# Mutations in an antibody Fv modeled against an ArnR1-like protein

The target was the ArnR1-like winged helix-turn-helix domain-containing protein from *Sulfodiicoccus acidiphilus*.

Target sequence: MRMLNKRELAIYLELRRKFGYLPFNIGDALSHMRPYFSPKVVLSVLRYLIKSGLVSEIDNFTFKLNDLEDYLFIDVVYPYLLRKASLRRRSQR

Starting Fv, numbered sequentially along each chain: VH: DVKLVESGGGLVKPGGSLKLSCAASGFTFSDYWMSWVRQTPEKRLEWVAIINDKNDKAYYSDSVKGRFTISRDNAKNTLYLQMSSLKSEDTAMYYCTRDKDDEYSDGELEYWGQGTSVTVSS VL: DIQMTQSPASLSASVGETVTITCRASGNAYGLLAWYQQKQGKSPQLLVYNTNNLADGVPSRFSGSGSGTQYSLKINSLQPEDFGSYYCQHFFLMRTTFGGGTKLEIK

Structure prediction before any mutation:
Amino acid sequence: MRMLNKRELAIYLELRRKFGYLPFNIGDALSHMRPYFSPKVVLSVLRYLIKSGLVSEIDNFTFKLNDLEDYLFIDVVYPYLLRKASLRRRSQR
Amino acid sequence: DVKLVESGGGLVKPGGSLKLSCAASGFTFSDYWMSWVRQTPEKRLEWVAIINDKNDKAYYSDSVKGRFTISRDNAKNTLYLQMSSLKSEDTAMYYCTRDKDDEYSDGELEYWGQGTSVTVSS
Amino acid sequence: DIQMTQSPASLSASVGETVTITCRASGNAYGLLAWYQQKQGKSPQLLVYNTNNLADGVPSRFSGSGSGTQYSLKINSLQPEDFGSYYCQHFFLMRTTFGGGTKLEIK
């Protein structure tokens, strides 16, 4: 799983500013983001945000955001630190 | 090189069960979402299911929901499809596919295996 | 879910001809549309993604276009290796729908 790019982070944070962690409809998200990004871009980014665990599907058209700090620590930072510790032990003979 | 090899297909009676496997190699299997797509005898392509990289979230087409279970074993680099309550409509070639994971495109099915044949017949 | 209507279902053409295959979506597909080629006895292969982007190794005689509900795959100057079946695909988040396919045969 790769780190979010600037566009993906911007879409996540703007949706969080608008909806918080409350359920939101996909149409409302597309409308809200329209001044900044096309529906094609927002849908593509939402697909990756669901893949990364930052967005959960409640039903086919309703979603919610998950906490960014929890995602970063559990799915990015901690696995990275474990890999660094393993590589360091292998290089110390 | 990316390689996907399906197995476990065969002839089964209606109401029966079958478990398909897909052996993956040439990439870090645990980094990718994986899918099953089937091709009917009429040559139609039908999406079956997709599973996340962690084996804890799956999505199903309406035609198989409740009857099929997609799963994976990342330690064995293997994707599975457990099929139950099989119907004649499930007769198809079943393909294992890897979800495309590019910064600007995902959802396309970039790599496909050779398929494994399932026939549901009396 | 959006349904994909692909036409024609079959098409006969000669080497060197130009052909166009179309897909109509029952609602706006937002350009999230791909094309696949399947040669006889082989699995499908990705040709085009995001409406008009060629996958790696795909010859430039292939091109995709479209927007909204109407999408097309064009094959210029057909070669013997281009005969087979073609499928469009649309996806909405985690769910995928395919067109019915087009069988392209040598005349």

All structures and effects on binding described here were computed rather than measured.

## Heavy-chain D106→V

The modeled complex suggested that heavy-chain D106→V greatly loosened binding relative to the starting design, which remained the reference. In CDR-H3, the aspartate had formed salt bridges with R47 and K51 on a target helix. Valine could form neither, a plausible cause, although the mutant could not be placed reliably on the target.

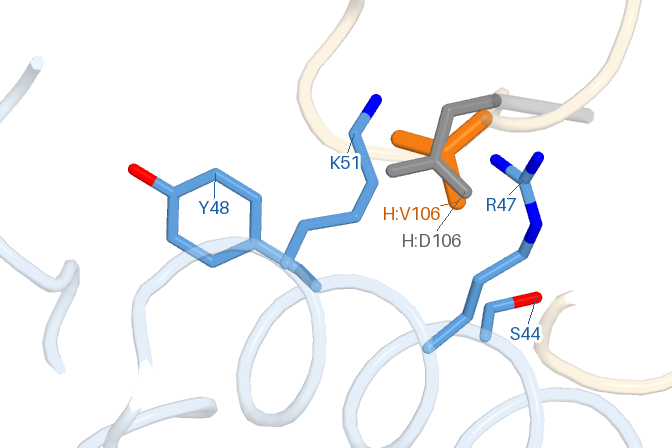
Heavy-chain D106→V, with the old side chain gray, the new one orange, and target S44, R47, Y48 and K51 blue. Dashes in these pictures mark polar contacts in a single prediction; the text goes by what most predictions agree on, which may be fewer bonds.

## Light-chain F91→T

In the light-chain F91→T variant, the predicted interaction was weakened. The CDR-L3 ring had rested against target R47, which the smaller threonine hardly reached. The Fv shifted, losing the salt bridges from heavy-chain K54 and D106 to target D75 and R47, respectively, so the ring may have helped set its orientation. Phenylalanine was retained.

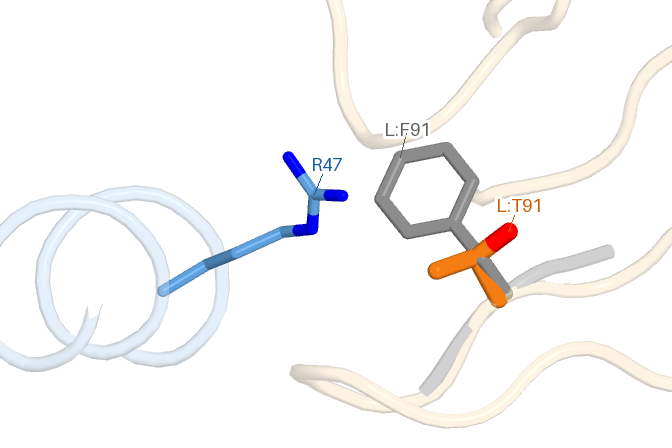
Light-chain F91→T beside target R47.

## Heavy-chain D99→E

Heavy-chain D99→E seemed favorable to predicted binding, and this design became the reference. Both acids bridged from CDR-H3 to target R47 and K51, but glutamate's extra methylene may have improved the geometry. Heavy-chain D106 gave up its own bridges to that pair and gained a hydrogen bond to target S44 and a backbone hydrogen bond with R47. Light-chain L93 added packing against target L43.

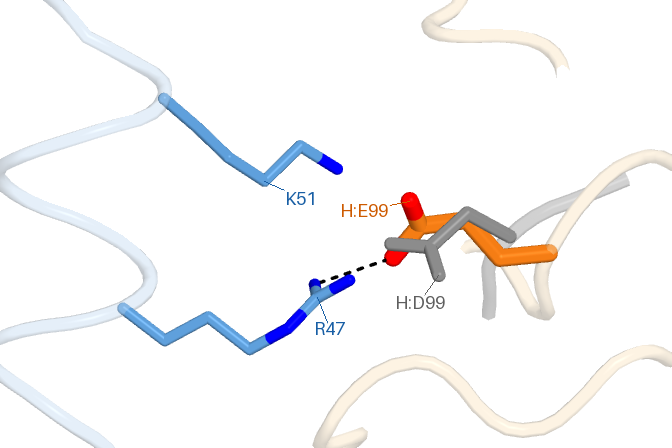
Heavy-chain D99→E with target R47 and K51.

## Heavy-chain N52→S

Heavy-chain N52→S was predicted to be affinity-enhancing and was carried forward. Neither residue at this CDR-H2 position made a persistent contact with the target, so the contacts did not explain the gain.

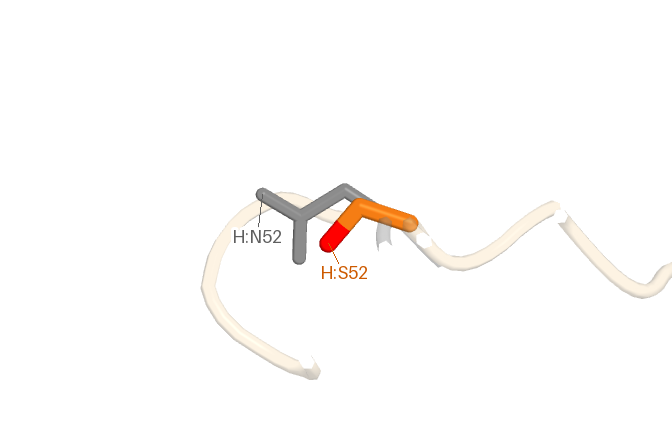
Heavy-chain N52→S, with no target residue near enough to draw.

## Light-chain L32→F + M94→L

For light-chain L32→F + M94→L, computed binding went down, and the pair was dropped. In CDR-L1, phenylalanine kept the contacts with target K40 and L43 and added S44, while light-chain N50 lost its packing against K40. In CDR-L3, methionine had touched target R47, I50 and K51, whereas leucine reached only I50. This design alone could not apportion the loss.

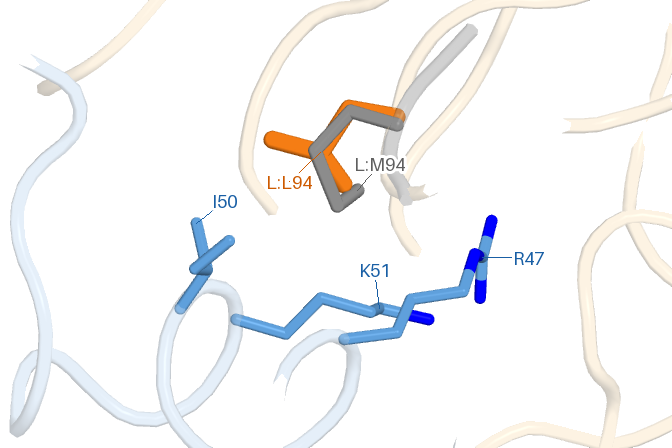
Light-chain M94→L with target R47, I50 and K51.

## Light-chain Y30→L

The model suggested that light-chain Y30→L loosened binding, so tyrosine stayed. Its ring in CDR-L1 had covered target P39, K40 and L43. Leucine met only P39, and light-chain N50 no longer lay against target K40. A broad aromatic face probably suited this stretch of helix better.

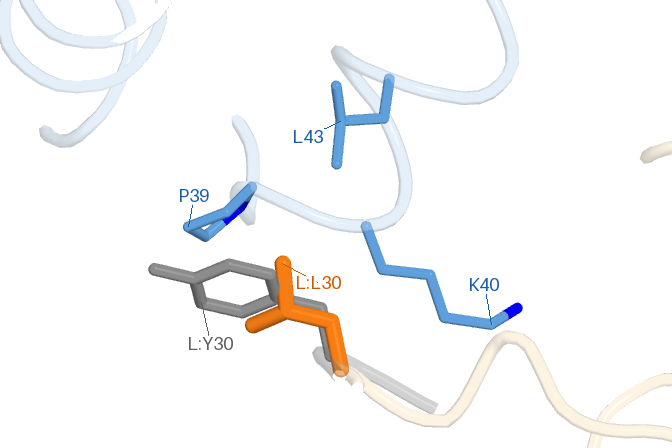
Light-chain Y30→L with target P39, K40 and L43.

## Heavy-chain D102→Y + D106→N

With heavy-chain D102→Y + D106→N, the modeled interaction was strengthened, and both CDR-H3 mutations entered the reference. Position 102 had no lasting target contact before or after. At 106, asparagine kept the backbone hydrogen bond with target R47 but surrendered a salt bridge to K40 and the hydrogen bond to S44.

Nearby, heavy-chain E103 lost its hold on target R2, while heavy-chain Y104 gained a hydrogen bond to target E8 and packing against E8 and S44. Better seating of that tyrosine may have outweighed the losses, although neither mutation could be credited alone.

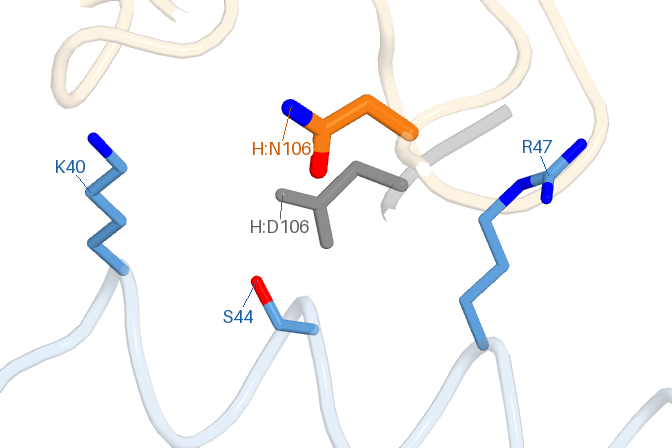
Heavy-chain D106→N with target K40, S44 and R47.

## Heavy-chain W33→L + G107→S

Heavy-chain W33→L + G107→S appeared highly unfavorable to predicted binding and was discarded. Leucine in CDR-H1 still touched target K51, and serine in CDR-H3 hydrogen-bonded to target R47, which glycine had only grazed. However, heavy-chain Y104 lost its hydrogen bonds to target N5 and E8, suggesting an indirect cost from one or both mutations.

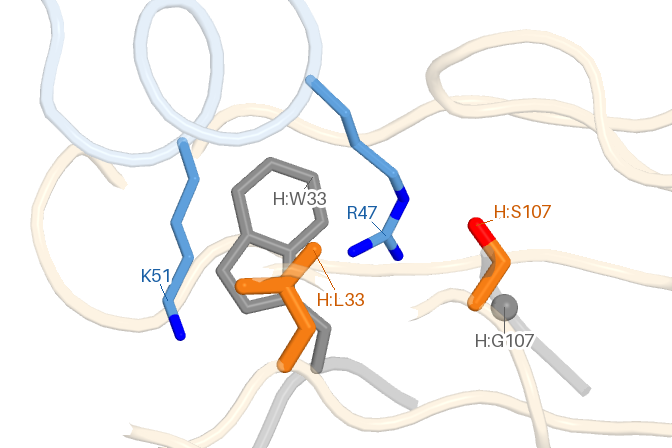
Heavy-chain W33→L + G107→S with target R47 and K51.

## Light-chain M94→I

Light-chain M94→I was predicted to be roughly affinity-preserving, and the reference kept methionine. Isoleucine held on to target I50 but not R47 or K51, so those two contacts seemed dispensable. Leucine had shed the same ones, which cast suspicion on light-chain L32→F in the earlier pair without isolating it.

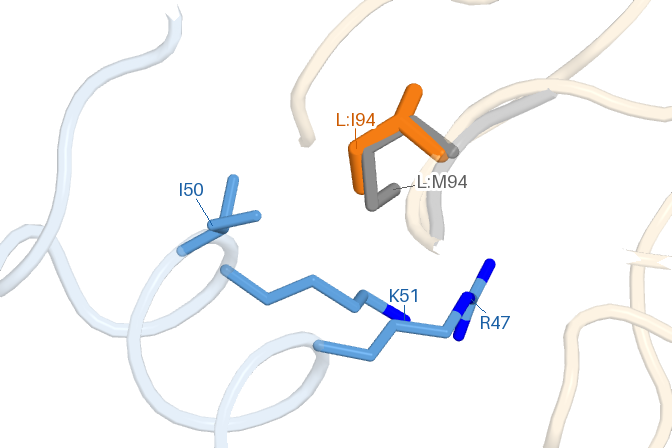
Light-chain M94→I with target R47, I50 and K51.

## Heavy-chain W33→Q

For heavy-chain W33→Q, predicted binding fell sharply, and tryptophan was retained. Glutamine still lay against target K51, but light-chain M94 lost contact with that lysine. Heavy-chain Y104 also lost its hydrogen bond to target E8 and its packing against Y48. Touching K51 was apparently insufficient, and the bulky indole may have supported the neighboring loops.

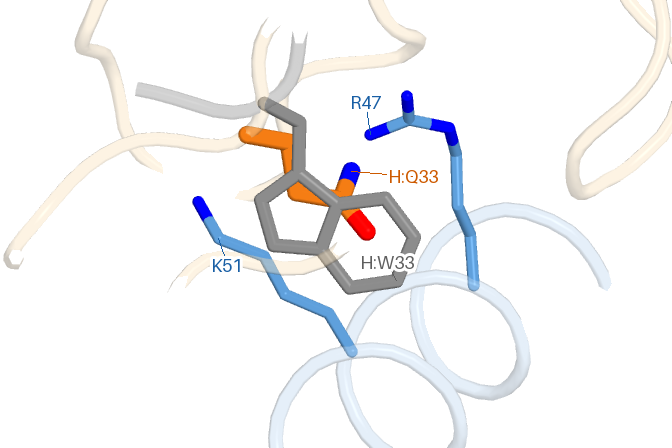
Heavy-chain W33→Q with target R47 and K51.

## Heavy-chain G107→Y

Modeling suggested that heavy-chain G107→Y greatly loosened binding, leaving the reference unchanged. Like glycine, tyrosine only brushed target R47, while heavy-chain Y104 lost its bond to target E8 and contact with Y48. Glycine's small size or backbone freedom may have allowed CDR-H3 to seat properly.

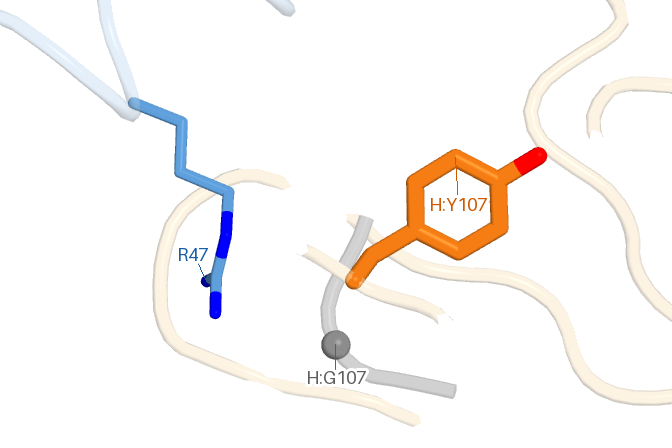
Heavy-chain G107→Y beside target R47.

## Heavy-chain N106→Y + light-chain F92→S

In the heavy-chain N106→Y + light-chain F92→S variant, the predicted interaction was much weakened, and neither mutation was kept. Tyrosine traded the backbone hydrogen bond with target R47 for packing against S44. In CDR-L3, serine vacated the hydrophobic patch of target I26, L43 and F61 that phenylalanine had covered. Either loss could have contributed.

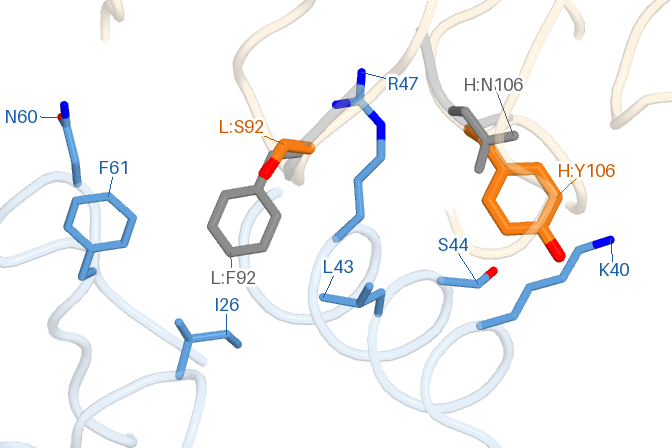
Heavy-chain N106→Y + light-chain F92→S with target I26, L43, S44, R47 and F61.

## Light-chain M94→V

Light-chain M94→V seemed largely inconsequential for modeled binding and was not adopted. Like isoleucine, valine kept only target I50 of methionine's three partners. A modest aliphatic side chain therefore appeared sufficient here.

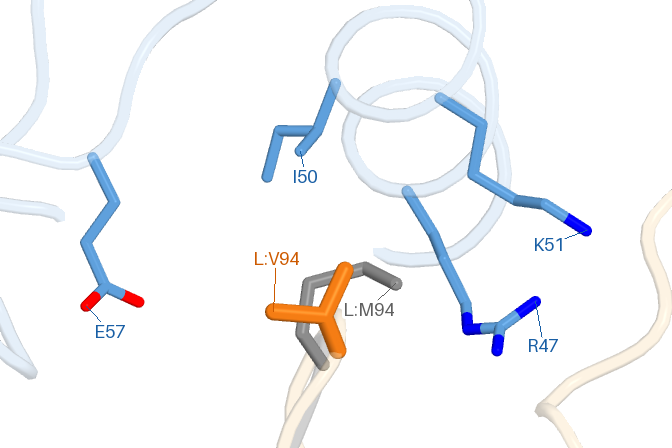
Light-chain M94→V with target R47, I50, K51 and E57.

## Heavy-chain S105→D + N106→Y

Heavy-chain S105→D + N106→Y was predicted to be strongly affinity-lowering and was set aside. Both original CDR-H3 residues had made backbone hydrogen bonds with target R47. Instead, aspartate formed salt bridges with target R47 and K51 and a backbone hydrogen bond with S44, while tyrosine lay against K40 and S44.

Heavy-chain Y104 meanwhile lost its bonds to target N5 and E8. The new bridges, made to residues already paired with heavy-chain E99, apparently could not compensate. Both designs containing heavy-chain N106→Y fared badly, but neither isolated it.

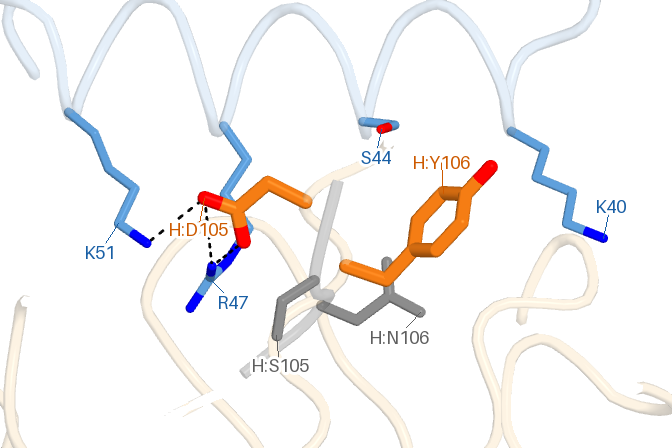
Heavy-chain S105→D + N106→Y with target K40, S44, R47 and K51.

## Heavy-chain E103→F

For heavy-chain E103→F, computed binding was down, so glutamate stayed. The new CDR-H3 ring settled against target R2, which glutamate had scarcely reached. That contact may have displaced more useful ones: heavy-chain Y104 lost its bond to target E8 and packing against Y48, and light-chain Y30 parted from target K40.

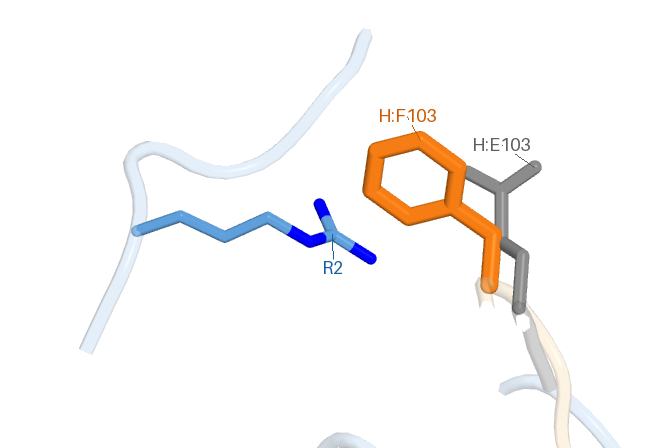
Heavy-chain E103→F beside target R2.

## Heavy-chain Y104→M + G107→S

The modeled complex indicated that heavy-chain Y104→M + G107→S loosened binding severely, and the reference stood. Tyrosine had hydrogen-bonded to target N5 and E8 and nestled against E8, S44, V45 and Y48. Methionine, lacking both ring and hydroxyl, found no stable contact. The new serine bonded to target R47, but heavy-chain S105 lost its backbone bond there. Removing tyrosine was a plausible cause, although serine's effect was not separated.

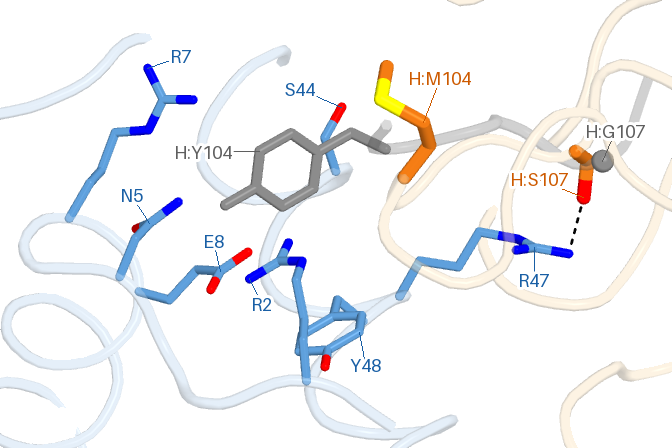
Heavy-chain Y104→M + G107→S with target N5, E8, S44, R47 and Y48.

## Heavy-chain Y59→P

Placed in the reference, heavy-chain Y59→P seemed very unfavorable to predicted binding and was rejected. The CDR-H2 tyrosine had leaned on E57 in a target strand. Proline removed the ring and may have distorted the backbone, but the model offered no dependable arrangement of the complex to inspect.

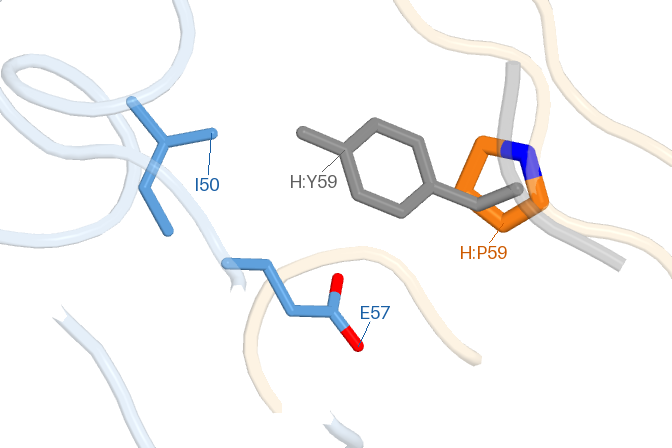
Heavy-chain Y59→P with target I50 and E57.

## Heavy-chain N52→S + D99→E + D102→Y + D106→N

The best design carried these four heavy-chain mutations and was predicted, with a confidently modeled interface, to bind far better than the starting Fv.

Final sequence: VH: DVKLVESGGGLVKPGGSLKLSCAASGFTFSDYWMSWVRQTPEKRLEWVAIISDKNDKAYYSDSVKGRFTISRDNAKNTLYLQMSSLKSEDTAMYYCTREKDYEYSNGELEYWGQGTSVTVSS VL: DIQMTQSPASLSASVGETVTITCRASGNAYGLLAWYQQKQGKSPQLLVYNTNNLADGVPSRFSGSGSGTQYSLKINSLQPEDFGSYYCQHFFLMRTTFGGGTKLEIK

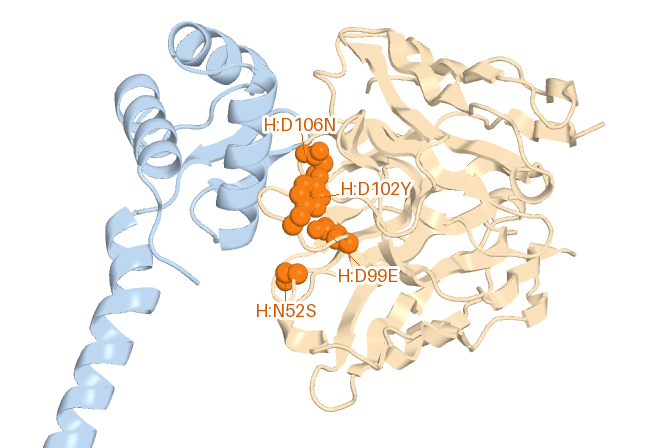
The final complex, with the target pale blue, the Fv pale orange and the mutated side chains as orange spheres.

The predictions favored a binder that engaged both the charged and the nonpolar parts of the target surface from P39 to K51. In the heavy chain, they preferred the longer acid, E99, opposite target R47 and K51, and Y104 spanning target N5, E8 and Y48. Heavy-chain S105 and N106 supplied backbone hydrogen bonds with target R47, while aromatic W33 and Y59 and small G107 were best left intact. Heavy-chain S52 helped for reasons unknown.

In the light chain, the models favored aromatic Y30 over target P39, K40 and L43, and phenylalanine at 91. Hydrophobic light-chain F92 and L93 covered the patch around target I26, L43, F61 and F63, whereas light-chain position 94 accepted methionine, isoleucine or valine against target I50.

The predictions disfavored stripping these aromatic rings, putting bulk at heavy-chain 107 and, in the starting Fv, placing valine at heavy-chain 106. Added contacts, even salt bridges, brought no net benefit in any design that broke the hydrogen bond between heavy-chain Y104 and target E8.